Target, a dihydrofolate reductase from Mycoplasmatota: MIYAIWAMDVNWLIGQDNKLAWHYKEDLAYFKEKTKGKTVLMGDLTYKSLKGYYKDKPFPYGKIYVANLIDTAYDDAECITDVVDFVKNYKDELWIIGGKVIYNLTLPYVDYLLITHVLDIHKGNVYFNHFDLSSYKLVDKKLAPSLIFATYKKEI

Starting design, a 64-residue minibinder: MLEDLLEEMESLIEELKIDTASEIESVVIAKKILYKILKGESDDKEEAMINARKAIKLLKKFIN

The site spans the target's loop residues Val10, Asn11 and Leu119 to Ile121, strand residues including His117, Leu138, Lys141, Ile148 and Tyr152, and helical Leu133 and Ser134. The binder lays its second helix across this surface, while the preceding loop reaches the target's Lys141. All structures and binding outcomes here are computed predictions, not measurements.

## Trial 1: positions 27, 31 and 32

Do V27L, K31Y and K32V compromise recognition of the target? Yes, predicted recognition is severely compromised. In the baseline, the best design so far, binder Val27 and Lys31 rest on target Leu119, while binder Lys32 touches target Val10 and hydrogen-bonds to Asn11. Valine cannot make that side-chain bond, but the variant has no reliable pose to show which change matters.

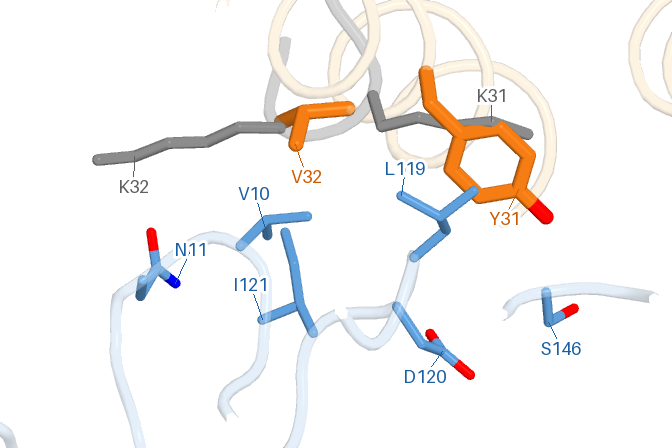
K32V and K31Y near target Val10, Asn11 and Leu119, with old side chains gray, new ones orange and target residues blue. Only one of the repeated predictions is pictured each time, with dashes for its possible hydrogen bonds; some don't hold up in repeat predictions, and the text doesn't count them.

## Trial 2: position 35

Would Y35M hurt how this binder sticks to the target? No, it is predicted to help. Methionine keeps the tyrosine's contacts with target Asp120 and Ile121, and binder Val28, Lys32 and Lys36 gain packing against target His117, Asn11 and Ile121, respectively. A slimmer, flexible side chain may let the helix settle closer. Y35M joins the baseline.

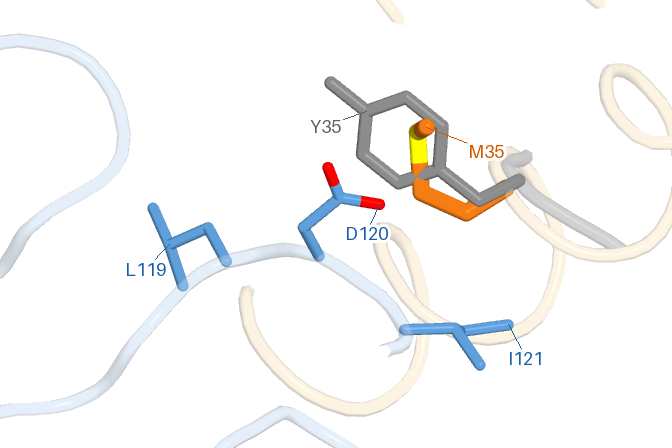
Y35M beside target Leu119, Asp120 and Ile121.

## Trial 3: positions 18, 19 and 24

Are I18S, D19E and I24A harmful or helpful to the complex? Very harmful, by prediction. Binder Ile18 holds target Lys141 through packing and a backbone hydrogen bond, and binder Asp19 forms a salt bridge with it. Binder Ile24 sits against target His117, Leu138 and Tyr152. Shrinking both isoleucines plausibly removes too much nonpolar surface, though no credible pose emerges to confirm this.

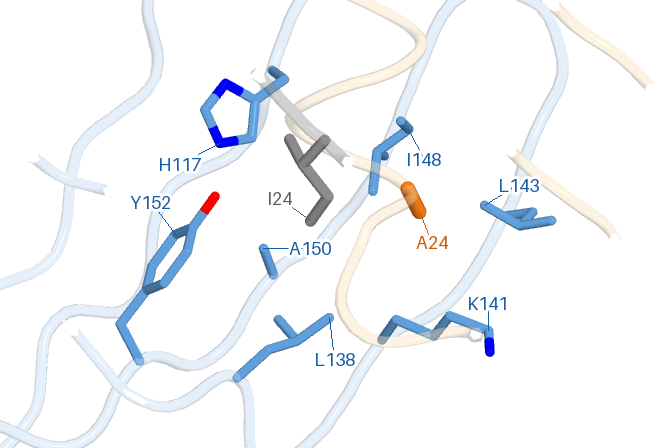
I24A, overlaid on the baseline pose, near target His117, Leu138 and Tyr152.

## Trial 4: positions 19, 32 and 35

Do D19I, K32I and M35K compromise recognition? Yes, the predicted loss is large, and the binder's placement becomes uncertain. The isoleucines cannot reproduce the salt bridge to target Lys141 or the hydrogen bond to target Asn11, and the new lysine puts a charge where methionine meets target Ile121. Any of these could contribute.

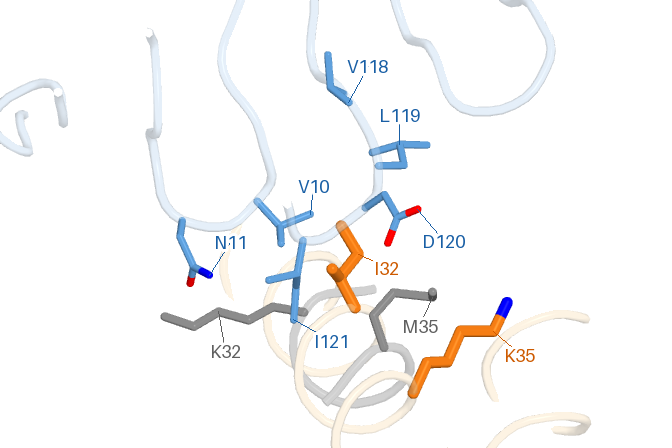
K32I and M35K, overlaid on the baseline pose, near target Asn11, Asp120 and Ile121.

## Trial 5: positions 18, 27 and 36

Would I18D, V27I and K36M hurt how the binder sticks? Yes, they are predicted to hurt badly. Aspartate replaces the nonpolar side chain lying along target Lys141, while the other changes alter residues touching target Leu119 and Ile121. Without a dependable pose, their effects cannot be separated.

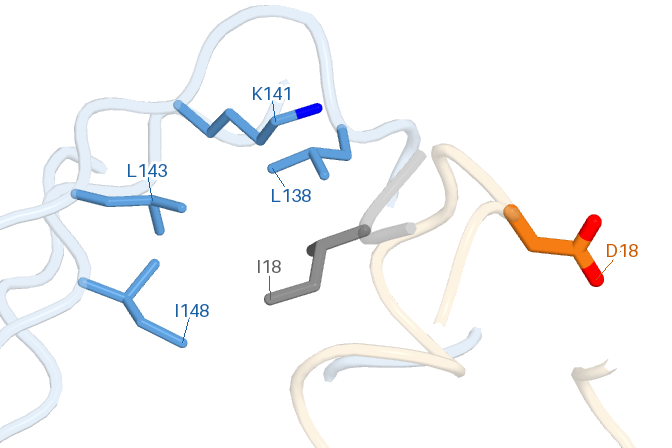
I18D, overlaid on the baseline pose, near target Lys141 and Leu143.

## Trial 6: position 39

Is K39E harmful or helpful to the complex? Harmful, in the model. Binder Lys39 forms a salt bridge with target Asp120 and a hydrogen bond to the backbone of Ile121. Glutamate makes neither and only grazes Ile121, which binder Lys36 also stops packing against. This end of the site appears to prefer a positive hydrogen-bond donor.

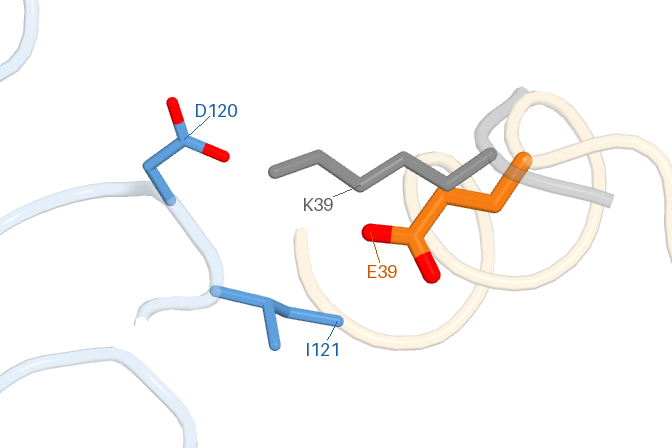
K39E beside target Asp120 and Ile121.

## Trial 7: positions 21, 28 and 39

Do A21F, V28Y and K39R compromise recognition? Yes, predicted recognition falls sharply, with no trustworthy pose. Binder Ala21 fits against target Ser134 and Tyr152, and binder Val28 against target Val10 and His117. Two aromatic rings may crowd these spots. Arginine keeps the positive charge near target Asp120, but its own effect is unknown.

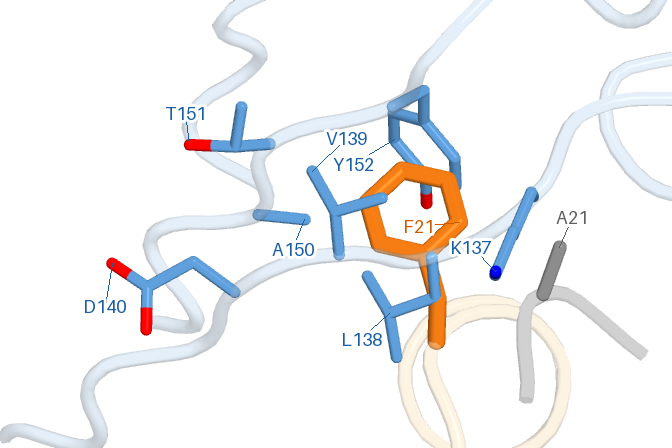
A21F, overlaid on the baseline pose, near target Leu138 and Tyr152.

## Trial 8: positions 20, 24 and 25

Would T20I, I24L and E25K hurt binding? Yes, a large loss is predicted. Binder Thr20 only brushes target Leu138, and binder Glu25 lies near the like-charged target Asp132, so lysine there looks reasonable. Leucine may fit target His117, Leu138 and Tyr152 less well than isoleucine, but no convincing pose is available to judge.

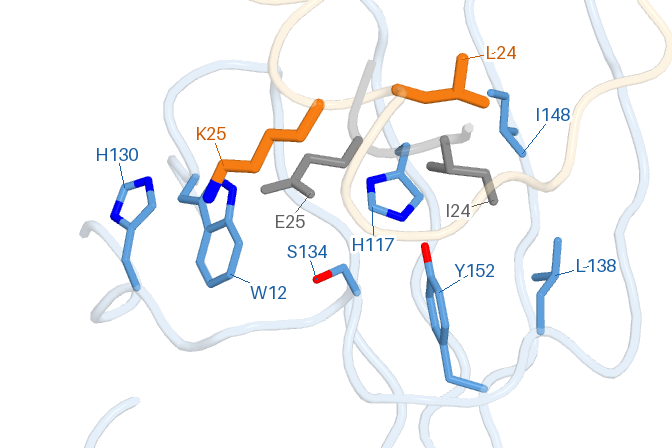
I24L and E25K, overlaid on the baseline pose, near target His117, Leu138 and Tyr152.

## Trial 9: positions 20, 27 and 41

Are T20L, V27P and E41L harmful or helpful? The prediction is strongly harmful, and the pose is unresolved. Binder Thr20 and Glu41 make only glancing contacts, whereas binder Val27 meets target Leu119 from within the second helix. Proline is the natural suspect, since it lacks the backbone hydrogen a mid-helix residue needs.

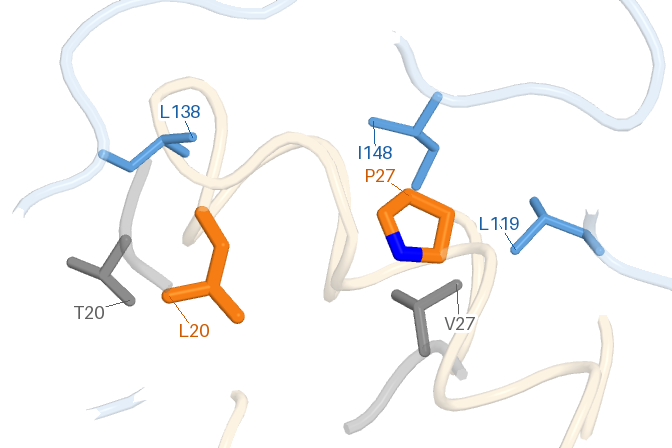
T20L and V27P, overlaid on the baseline pose, near target Leu119, Leu138 and Ile148.

## Trial 10: positions 20, 21 and 31

Do T20S, A21P and K31A compromise recognition? Yes, modelled recognition declines. Ser20 skims target Leu138 as threonine does, Pro21 adds packing on Leu138, and Ala31 still touches target Leu119. Binder Val27 also reaches target Ile148. However, binder Lys32 loses packing on target Asn11, and binder Lys39 loses its hydrogen bond to target Ile121. These losses may outweigh the gains.

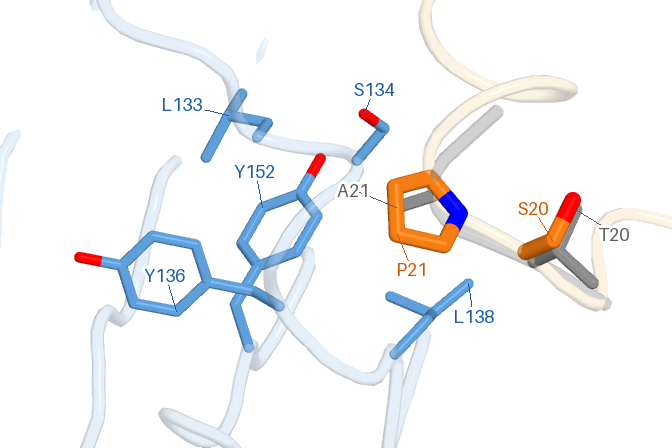
A21P and T20S near target Ser134, Leu138 and Tyr152.

## Trial 11: positions 18, 21 and 31

Would I18D, A21V and K31I hurt how the binder sticks? Yes, they are expected to hurt greatly, leaving no reliable pose. Bulkier, branched residues replace binder Ala21 by target Tyr152 and binder Lys31 by target Leu119. I18D also features in trial 5, which casts suspicion on it without isolating it.

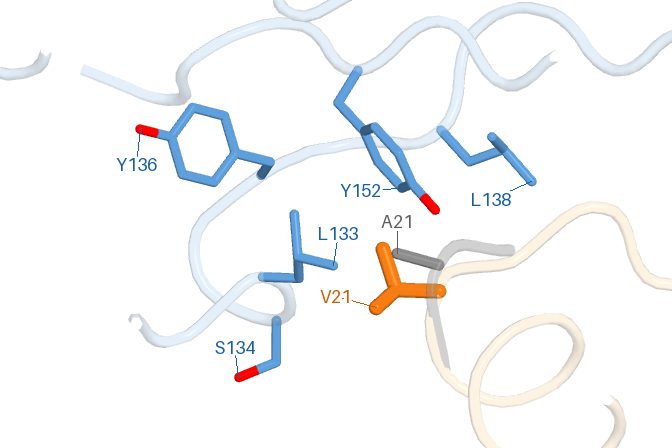
A21V near target Ser134, Leu138 and Tyr152.

## Trial 12: positions 16, 21 and 41

Are L16I, A21P and E41M harmful or helpful? Helpful, the model predicts. Pro21 keeps alanine's contacts with target Ser134 and Tyr152 and adds Leu138, and proline is well tolerated at the start of a helix. Met41 packs against target Ile121, which glutamate scarcely reaches. Position 16 has no steady target contact either way. The added nonpolar packing may explain the gain, and all three changes enter the baseline.

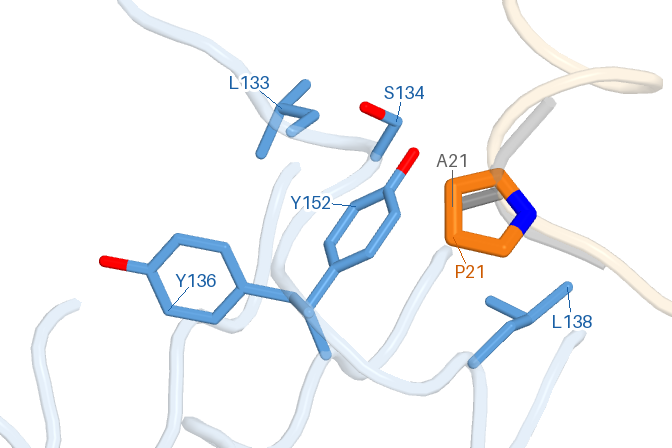
A21P among target Ser134, Leu138 and Tyr152.

## Trial 13: position 19

Does D19N compromise recognition? Yes, predicted recognition drops steeply, and the binder has no well-defined pose. Asparagine is about the size of aspartate but neutral, so it cannot form the salt bridge with target Lys141. That attraction may help position the loop in this baseline.

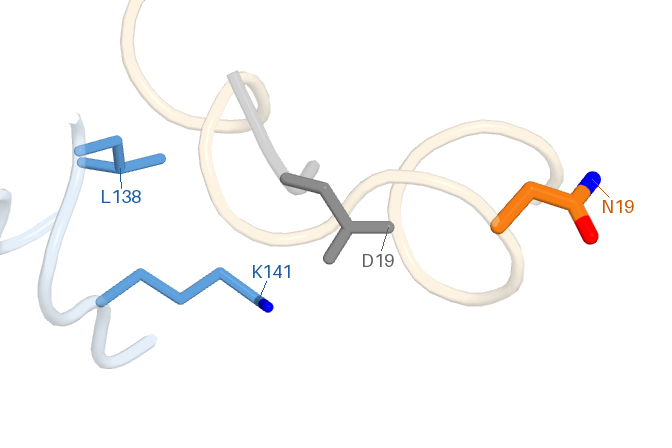
D19N, overlaid on the baseline pose, near target Leu138 and Lys141.

## Trial 14: positions 19, 22 and 57

Would D19N, S22E and K57E hurt binding? No, the prediction shows no real effect. Here Asn19 hydrogen-bonds to target Lys141, and Glu22 packs on target Ser134, which serine only grazes. Position 57 has no steady contact with the target. The accompanying changes seem to offset D19N, so the salt bridge is not indispensable. The baseline stays as it is.

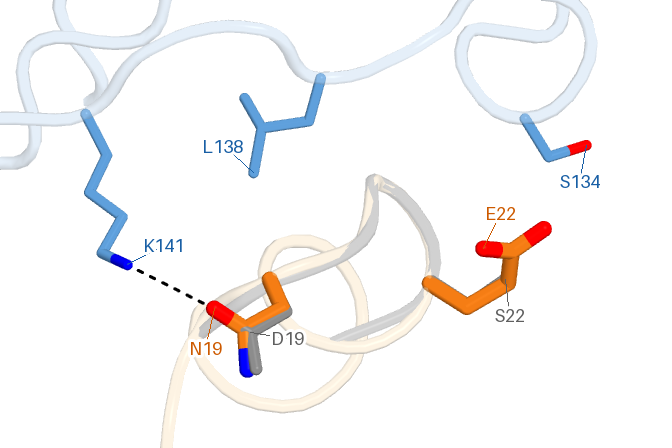
D19N and S22E near target Ser134, Leu138 and Lys141.

## Trial 15: position 31

Is K31Y harmful or helpful to the complex? It is predicted to be harmful. Tyrosine lies against target Leu119 as lysine does, and binder Pro21 gains contact with target Leu133. Binder Lys39, however, trades its hydrogen bond to target Ile121 for simple packing. The ring may shift the helix enough to break that bond.

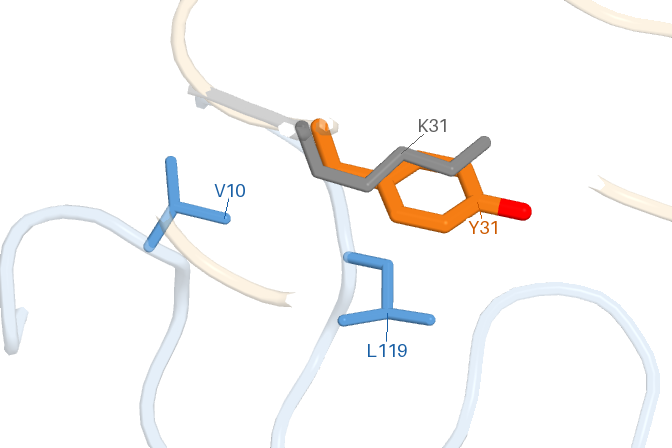
K31Y beside target Val10 and Leu119.

## Trial 16: positions 11, 27 and 29

Do S11R, V27I and I29H compromise recognition? No, predicted recognition improves. With its extra carbon, Ile27 keeps target Leu119 and reaches Ile148, while binder Pro21 gains target Leu133. Binder Asp19 loses its salt bridge, and binder Ile24 its packing on target Tyr152.

Positions 11 and 29 make no steady target contact, so Ile27 is the likeliest contributor, although it is never tested alone and also appears in the poorly performing trial 5. All three changes are carried forward.

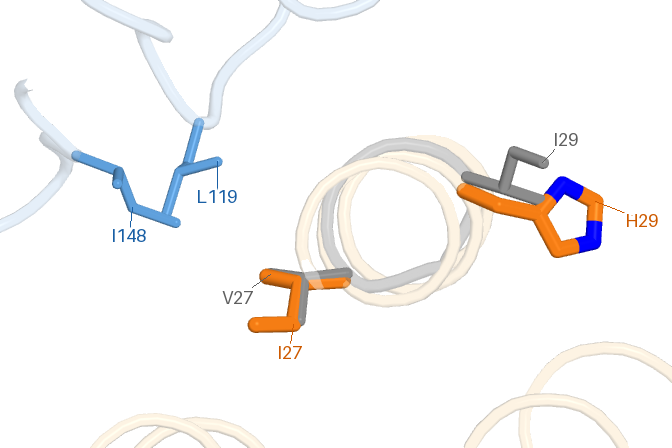
V27I and I29H, with target Leu119 and Ile148.

## Trial 17: positions 14, 19 and 21

Would E14V, D19I and P21I hurt how the binder sticks? Yes, severely, according to the prediction. Binder Glu14 has no steady target contact, and binder Asp19 now only brushes target Leu138. Binder Pro21 nestles among target Leu133, Ser134, Leu138 and Tyr152, where isoleucine may fit poorly. With the pose uncertain, the cause remains open.

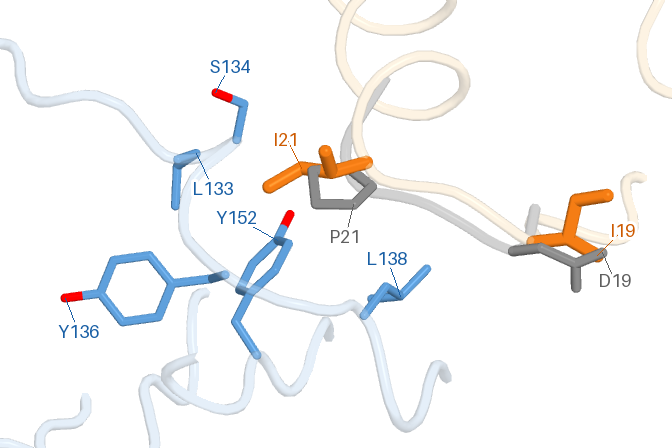
P21I and D19I near target Leu133, Ser134, Leu138 and Tyr152.

## Trial 18: position 21

Is P21F harmful or helpful? Harmful, as modelled. Phenylalanine retains target Leu133, Ser134 and Tyr152 but loses Leu138. Binder Ile24 gains target Ile148, while distant binder Lys36 loses target Ile121. The larger ring may tilt the helix, so the baseline keeps proline.

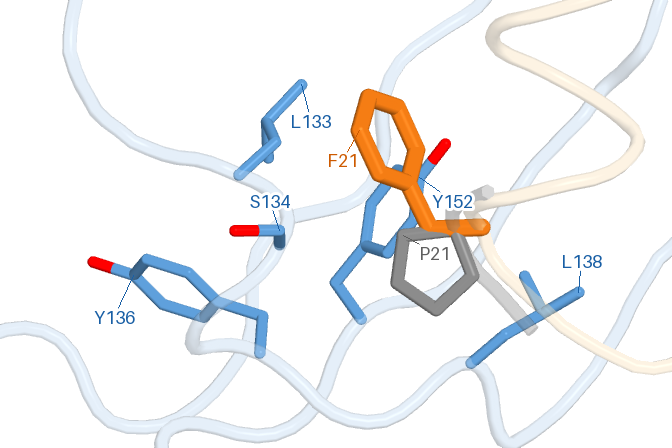
P21F among target Leu133, Ser134, Leu138 and Tyr152.

## What the target wants

The best design comes from trial 16 and carries S11R, L16I, A21P, V27I, I29H, Y35M and E41M. It has a confidently modelled interface and is predicted to bind far better than the start.

Final design: MLEDLLEEMERLIEEIKIDTPSEIESIVHAKKILMKILKGMSDDKEEAMINARKAIKLLKKFIN

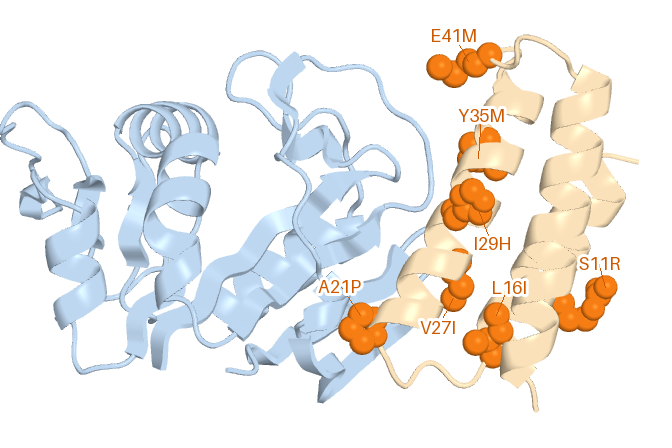
The final complex, with the target pale blue, the binder pale orange and the changed side chains as orange spheres.

The predictions favor a run of modestly sized nonpolar side chains along the binder's second helix. Compact Pro21 fits by target Leu133, Ser134, Leu138 and Tyr152, followed by Ile24 on His117 and Leu138, Ile27 on Leu119 and Ile148, and Val28 on Val10. Flexible Met35 and Met41 cover target Ile121, while at the opposite end binder Ile13 and Ile18 meet target Leu143 and Lys141.

They also favor keeping the interface lysines: binder Lys31 and Lys36 for packing, Lys32 for its hydrogen bond to target Asn11, and Lys39 for target Asp120 and the Ile121 backbone. The value of the binder's Asp19 salt bridge depends on the surrounding sequence.

Single changes argue against aromatic rings at binder positions 21, 31 and 35, a negative charge at 39, and D19N on its own. Combined changes suggest, less firmly, avoiding a polar residue at 18, a different shape at 24 and proline in the middle of the helix.